# Swaps in an antibody Fv against a mercury-binding protein

The target was the bacterial periplasmic mercury ion-binding protein.

Target sequence: MKKIALLTLLALTSLTAFAKQQTVTLVVPTMNCVTCPFTVKKALQNVEGVSKAEVTFETKLAVVTFDDEKTTVNTLTEATKNVGYPSTIK

Starting Fv, with heavy (HC) and light (LC) chains each numbered sequentially: VH: QVQLVQSGAEVKKPGASVKVSCKAFGYTFTDKVMHWVRQAPGQGLEWVGWIFPADGETRYAQKFQGRVTMTRDTSISTAYMELSRLRSDDTAVYYCARHSYSESGGSTWYWGQGTMVTVSS VL: DIQMTQSPSSVSASVGDRVTIACQASQSIDNILNWYQQRPGKAPQLLIYKASSLHSGVPSRFSGSGSGTDFTLTINSLQPEDFATYYCQQLYDEPLTFGGGTKLEIK

Predicted complex (target, then binder):
Amino acid sequence: MKKIALLTLLALTSLTAFAKQQTVTLVVPTMNCVTCPFTVKKALQNVEGVSKAEVTFETKLAVVTFDDEKTTVNTLTEATKNVGYPSTIK
Amino acid sequence: QVQLVQSGAEVKKPGASVKVSCKAFGYTFTDKVMHWVRQAPGQGLEWVGWIFPADGETRYAQKFQGRVTMTRDTSISTAYMELSRLRSDDTAVYYCARHSYSESGGSTWYWGQGTMVTVSS
Amino acid sequence: DIQMTQSPSSVSASVGDRVTIACQASQSIDNILNWYQQRPGKAPQLLIYKASSLHSGVPSRFSGSGSGTDFTLTINSLQPEDFATYYCQQLYDEPLTFGGGTKLEIK
Repeated sequence: MKKIALLTLLALTSLTAFAKQQTVTLVVPTMNCVTCPFTVKKALQNVEGVSKAEVTFETKLAVVTFDDEKTTVNTLTEATKNVGYPSTIK
Repeated sequence: QVQLVQSGAEVKKPGASVKVSCKAFGYTFTDKVMHWVRQAPGQGLEWVGWIFPADGETRYAQKFQGRVTMTRDTSISTAYMELSRLRSDDTAVYYCARHSYSESGGSTWYWGQGTMVTVSS
Repeated sequence: DIQMTQSPSSVSASVGDRVTIACQASQSIDNILNWYQQRPGKAPQLLIYKASSLHSGVPSRFSGSGSGTDFTLTINSLQPEDFATYYCQQLYDEPLTFGGGTKLEIK
């Protein structure tokens, strides 16, 4: 009884957390080096509310999952700009 | 304007170490990767590695792995490159360089003035 | 490591000439290549990034072309200030290797 109730509560809290997340794709055309994605990924991960940042050198894209109650697309694009990699929403 | 100002020339004996500094002006130091590149007299350019000043993470070319250490002091916006167990073929000008974007949105690289390191017996 | 082979190692030319400089990668680097100009006693300066994109403020007489393994820097109507050494650099894979350089001298 207690174990089942705890698992049910954890599942509900997990579902509500996902309901607040959004995913955007940023175009980062200045990633003209193999080390560029590392810098861009770190900059995005440092933004409060970002849970995932997948940055791909070959496509010049950053796929960012974030809590829209904590941050905005403008904050994400400013973060990449501040490390030398200006970006725009796709 | 972005400016990178490096420490002065150094003369060293084989087996010693050298630590070159690169002080950054005109931008937020912790936001940009700093590269180090060297050039032996009359020779071409050679990439040494980079440091990300925000967290101190580094990447080094394999030939320097184990002899080079890159560090920074964020309180004075300064990056450092230390090369140990110096050999005569480490004689070179050492540059710091960093990536930025231009006002038109294109990429650029800003370079320090270079630091001559001479290794001789 | 990706080797970058630059040719010629030096070239003599006159003001007004058209000069081409070649850079060859030991494997495909797509278009992830920079060109630099270096004057004696000075740090290198970016001319071209992404093989063909002119850096801001670079005169239009400079152009870059190529992808994969073969790249070319072209200077049309050579000016006195263009006598320098030119380097290519691949940024496709670490270490970020440079070509050996091409010294452009006045004839």

All structures and outcomes here were computed by a predictive model, and none was measured in an assay.

## 1. HC D55Y and LC Y92L

HC D55 in CDR-H2 had no consistent contact with the target, while LC Y92 in CDR-L3 lay against target F57. The mutant was predicted to bind worse than the starting design, and the model could not place it reliably. Losing the ring beside target F57 may have mattered, but neither swap was tested alone.

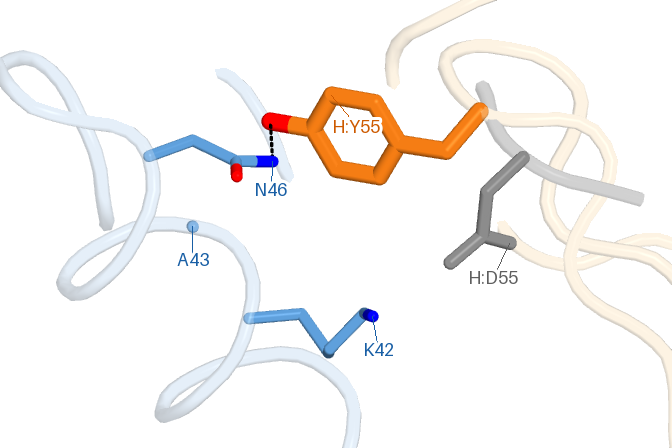
HC D55Y near target K42, A43 and N46, with the old side chain gray, the new one orange and target residues blue. In every panel, a dashed line is a polar contact in that particular model; the description keeps to bonds found in a majority of the models.

## 2. HC F52Y

In CDR-H2, HC F52 rested against target K42. Predicted affinity fell with tyrosine there. No dependable pose emerged, so contacts could not explain why an added hydroxyl was costly in this background.

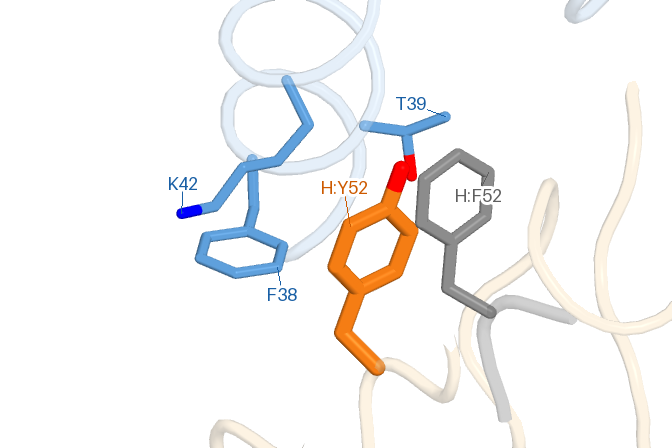
HC F52Y with target F38, T39 and K42.

## 3. LC L91W and LC Y92V

LC L91 in CDR-L3 touched target C33 and shared a backbone hydrogen bond with target V34, while LC Y92 met target F57. By the model, this mutant was less likely to bind. Its placement was uncertain. Crowding by tryptophan and loss of the neighboring ring were both plausible causes.

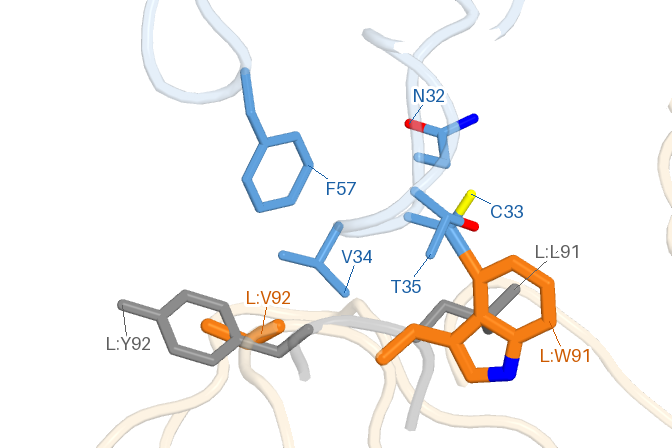
LC L91W and LC Y92V with target N32, C33, V34, T35 and F57.

## 4. LC Y92F

This swap removed the hydroxyl from the CDR-L3 ring that contacted target F57. It was predicted to be harmless, with no clear gain, and the starting design remained the best design so far. LC F92 only grazed target V34 and F57, while HC S107 gained a hydrogen bond to target N32. The hydroxyl appeared dispensable.

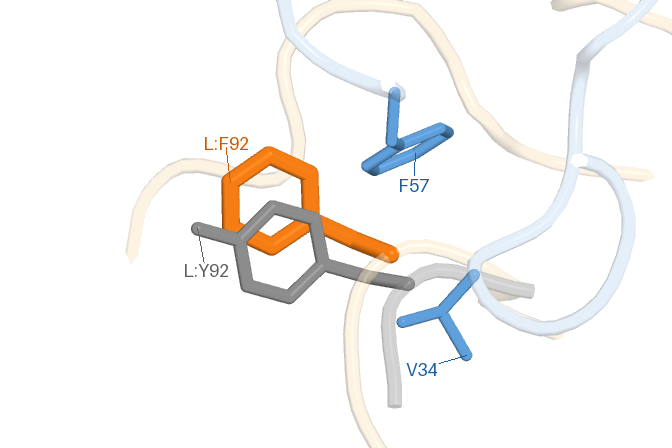
LC Y92F beside target V34 and F57.

## 5. HC V33K and LC E94L

HC V33 in CDR-H1 brushed target T39, and LC E94 in CDR-L3 made slight contact with target V34 and T35. Together the swaps were predicted to be very harmful, and no trustworthy complex emerged. A long, charged lysine may have fitted poorly in valine's place, though the LC swap could also have contributed.

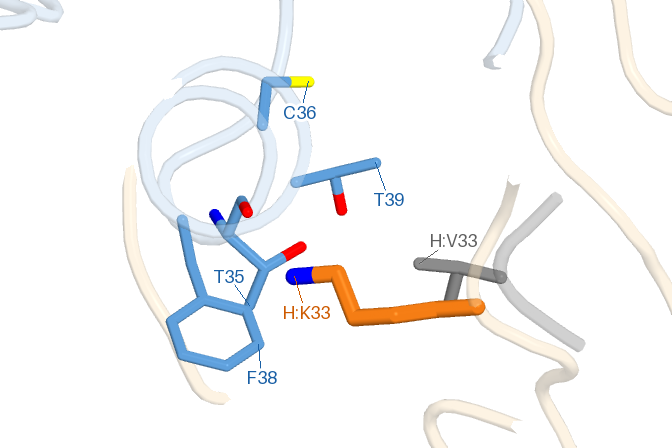
HC V33K laid onto the earlier design's pose, with target T35, C36, F38 and T39.

## 6. HC K32H and LC Y92F

HC K32 in CDR-H1 lightly touched target V83 and G84, and LC Y92 sat against target F57. Predicted affinity rose sharply, and this mutant became the best design so far.

HC H32 skimmed target T39 and V83, LC F92 kept the contact with target F57, and HC D31 gained a salt bridge to target K42. Since LC Y92F alone had changed little, HC K32H probably drove the gain, by itself or in concert with it. Removing a positive charge may have helped the loop settle near the target's lysine.

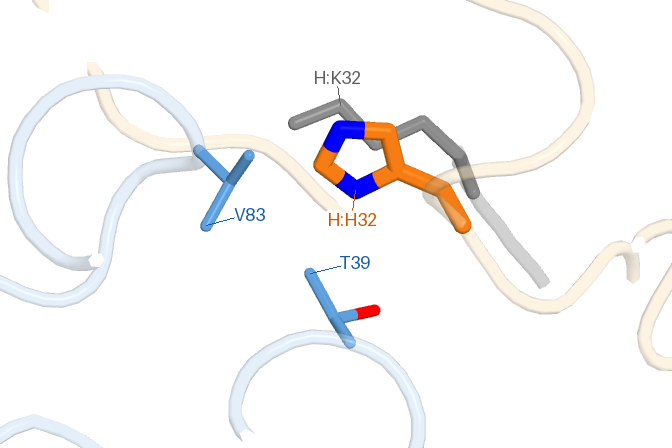
HC K32H with target T39 and V83, the old binder laid onto the new pose.

## 7. HC T30L and HC W50L

HC T30 in CDR-H1 just reached target K42, whereas HC W50 in CDR-H2 covered target T35 and F38. The mutant was predicted to bind more weakly than the best design so far, mutant 6.

HC L30 made no lasting contact, and HC L50 retained only target T35. HC D31 lost its salt bridge to target K42 and its backbone hydrogen bond to target T39, and HC V33 came away from target T35. Leucine was probably too small to replace the indole, although the two swaps were not separated.

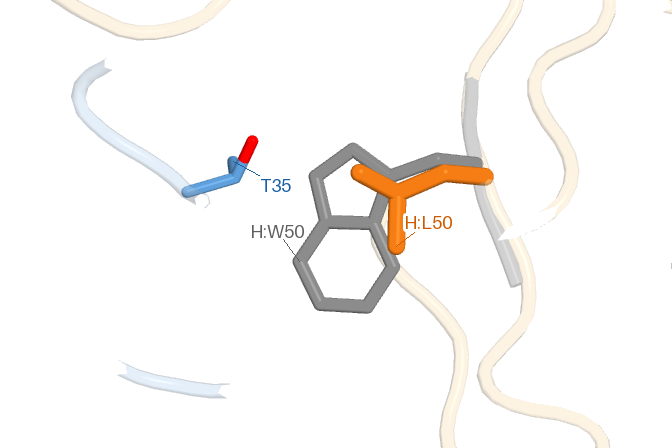
HC W50L with target T35, the old binder laid onto the new pose.

## 8. HC E57R

This swap reversed the charge of a CDR-H2 residue that leaned on target F38. Predicted affinity fell steeply, and the model found no convincing arrangement. With target K42 a helical turn from F38, repulsion between positive charges was one possible cause.

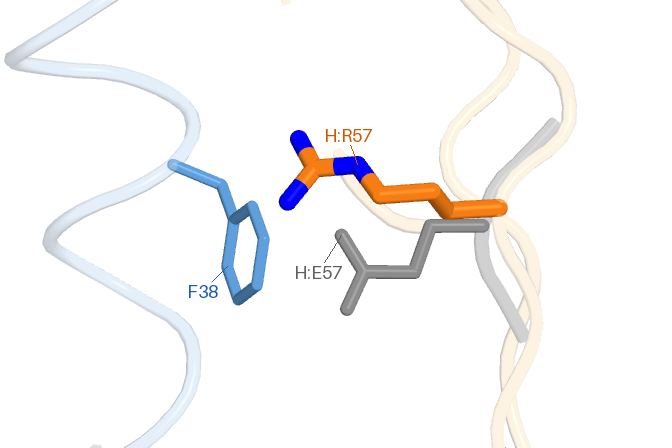
HC E57R laid onto the earlier design's pose, beside target F38.

## 9. HC H35N and HC W50H

HC H35 in CDR-H1 contacted target T35, and HC W50 spanned target T35 and F38. The model made this mutant far less likely to bind.

HC N35 had no stable contact, and HC H50 kept target T35 but not F38. HC D31 lost its bonds to target T39 and K42, and HC V33 its packing against target T35. A new salt bridge from HC D55 to target K42 and contact between HC H99 and target C33 did not compensate. Shrinking both side chains likely loosened the fit around the target helix.

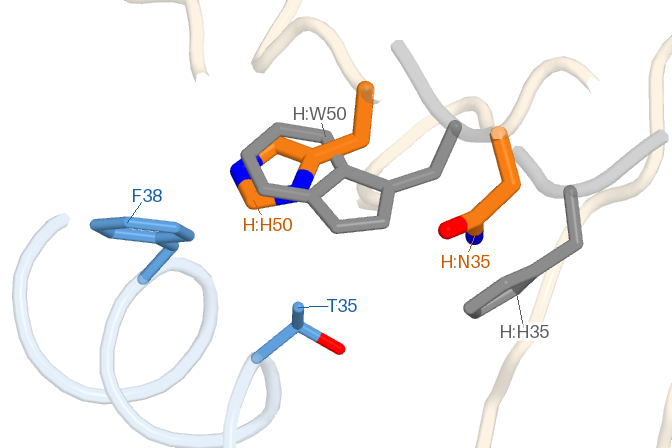
HC W50H and HC H35N with target T35 and F38.

## 10. HC H32N and HC W50S

HC H32 had glancing contacts with target T39 and V83, while HC W50 lay across target T35 and F38. This pair was predicted to bind much worse and gave no reliable pose. That fitted a need for a large side chain at HC 50, but a cost from HC H32N could not be excluded.

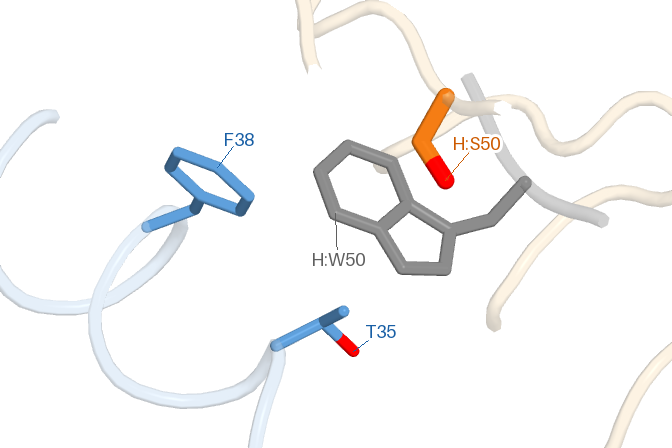
HC W50S with target T35 and F38.

## 11. LC I32R

LC I32 in CDR-L1 nestled against target N32 and F57. Arginine was predicted to be harmful. It kept those contacts and added a hydrogen bond to the backbone of target F57, but brought its charge close to target K60, and LC F92 lost its packing against target F57. Repulsion and lost packing probably outweighed the new bond.

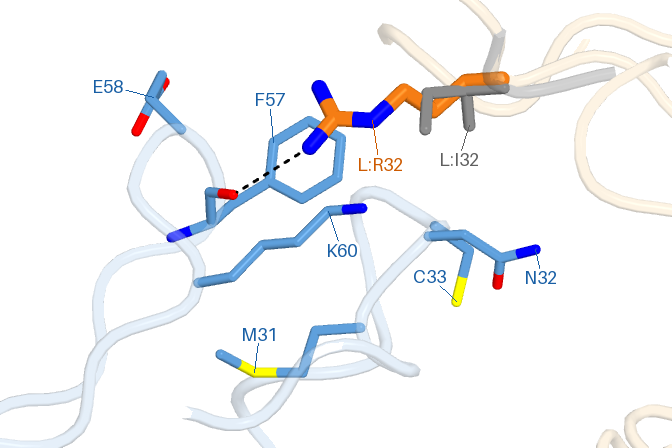
LC I32R with target residues including N32, F57 and K60.

## 12. HC H32S and HC Y101R

HC H32 lay just within reach of target T39 and V83, and HC Y101 in CDR-H3 rested on target G84. Predicted affinity dropped a long way. The complex was too uncertain to show why, and either the loss of histidine or the added positive charge could have been responsible.

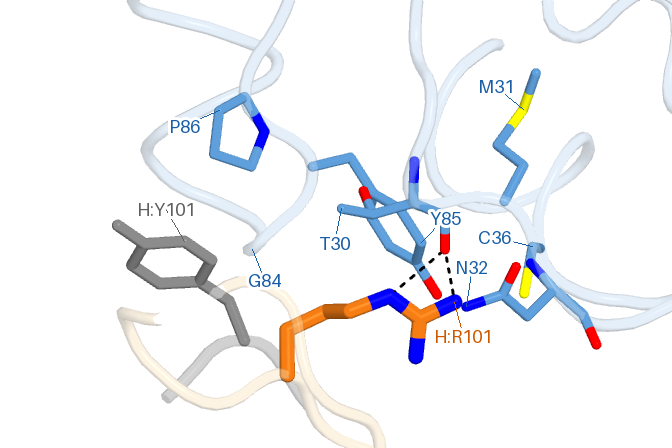
HC Y101R with target residues including T30, N32, G84, Y85 and P86.

## 13. HC V33S

In the best design so far, HC V33 fitted against target T35 and F38. With serine there, the Fv was predicted to bind far more weakly. HC S33 only brushed target T35 and T39, and the salt bridge from HC D31 to target K42 disappeared, although HC F52 gained contact with target T39. This single swap suggested that valine's branched, nonpolar surface supplied packing that a small polar group could not.

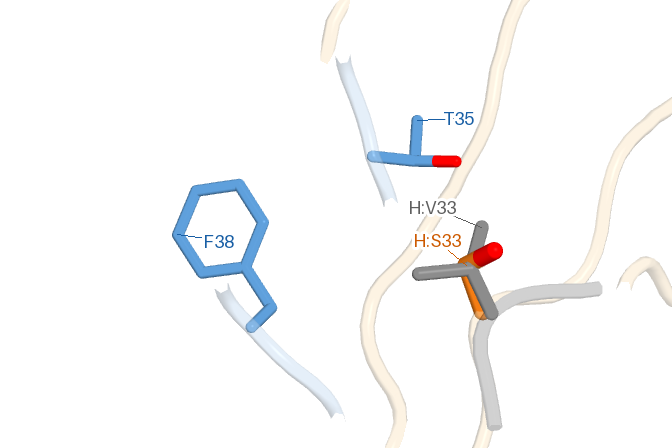
HC V33S with target T35 and F38.

## 14. HC V33N and HC E57F

Both old residues touched target F38, and HC V33 also met target T35. The mutant was much less likely to bind, by the model, which could not settle on a pose. A polar group at HC 33 and loss of the acid at HC 57 each echoed an earlier setback, but their shares here were unknown.

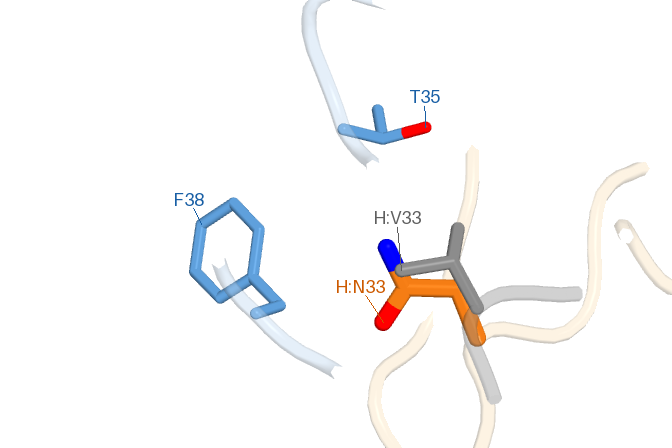
HC V33N laid onto the earlier design's pose, with target T35 and F38.

## 15. HC F52Y and LC L91D

HC F52 lay against target F38 and K42. LC L91 contacted target C33 and bonded backbone to backbone with target V34. The mutant was predicted to bind more tightly, and both swaps were carried forward.

Those contacts survived, and LC D91 added a hydrogen bond to the backbone of target V34. HC D55 and HC E57 formed salt bridges with target K42, and HC H99 reached target C33. Meanwhile HC D31 gave up its bonds to target T39 and K42, and HC A54 its contact with that lysine.

A short carboxylate suits an exposed backbone amide, and HC F52Y alone had been unfavorable, so LC L91D was a plausible source of the gain. That earlier test used a different background, however, so the credit remained unassigned.

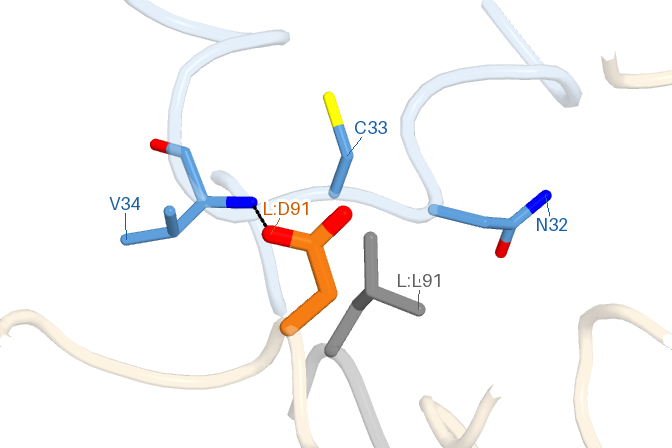
LC L91D with target N32, C33 and V34.

## 16. HC Y101T

HC Y101 now touched target T30, C36 and Y85 and hydrogen bonded to the backbone of target T30 and N32. Threonine was predicted to be helpful relative to mutant 15, and it was kept. HC T101 stayed against target Y85 and bonded to the backbone of target G84, while LC F92 lost its packing against target F57. The smaller residue may have seated CDR-H3 more comfortably beside the target's G84 loop.

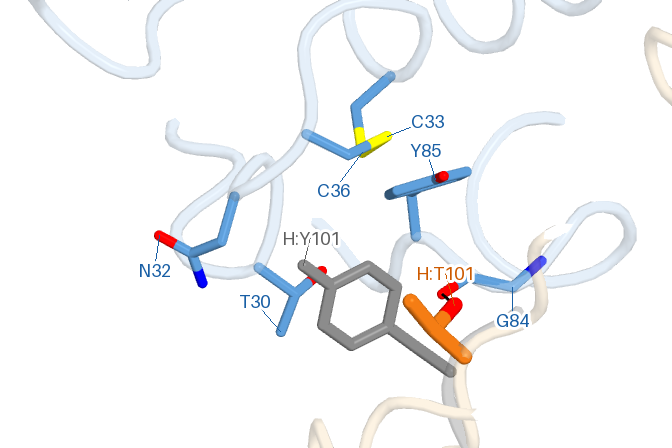
HC Y101T with target T30, N32, C33, C36, G84 and Y85.

## The final design and what the predictions favored

Mutant 16 was the best overall and was predicted to bind far better than the start, with a confidently modelled interface. It carried HC K32H, HC F52Y, HC Y101T, LC L91D and LC Y92F.

Final sequence: VH: QVQLVQSGAEVKKPGASVKVSCKAFGYTFTDHVMHWVRQAPGQGLEWVGWIYPADGETRYAQKFQGRVTMTRDTSISTAYMELSRLRSDDTAVYYCARHSTSESGGSTWYWGQGTMVTVSS VL: DIQMTQSPSSVSASVGDRVTIACQASQSIDNILNWYQQRPGKAPQLLIYKASSLHSGVPSRFSGSGSGTDFTLTINSLQPEDFATYYCQQDFDEPLTFGGGTKLEIK

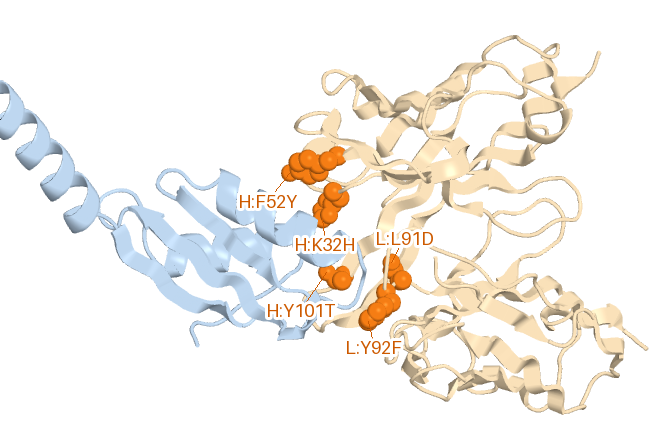
The final complex, with the target pale blue, the binder pale orange and side chains that differ from the start as orange spheres.

The predictions favored nonpolar cover over target T35 and F38, from a compact valine at HC 33 and a broad tryptophan at HC 50, although HC 50 was never changed alone. Beside them, an aromatic ring at HC 52 met target F38 and K42, and acids at HC 55 and 57 paired with that lysine. HC E103 similarly paired with target K81, while HC D31 and a histidine at HC 32 lay against target V83.

Along the target's loops, the favored design used short side chains that could bond to backbone: aspartate at LC 91 for target V34 and threonine at HC 101 for target G84. Around these, LC I32 and LC K50 contacted target N32, HC H99 met target C33, and LC E94 and LC L96 flanked target V34.

The predictions argued against smaller or polar replacements at HC 33 and 50, and against added positive charge on a surface facing target K42, K60 and K81. Every mutant that introduced lysine or arginine was predicted to bind worse, even the one in which arginine gained a hydrogen bond.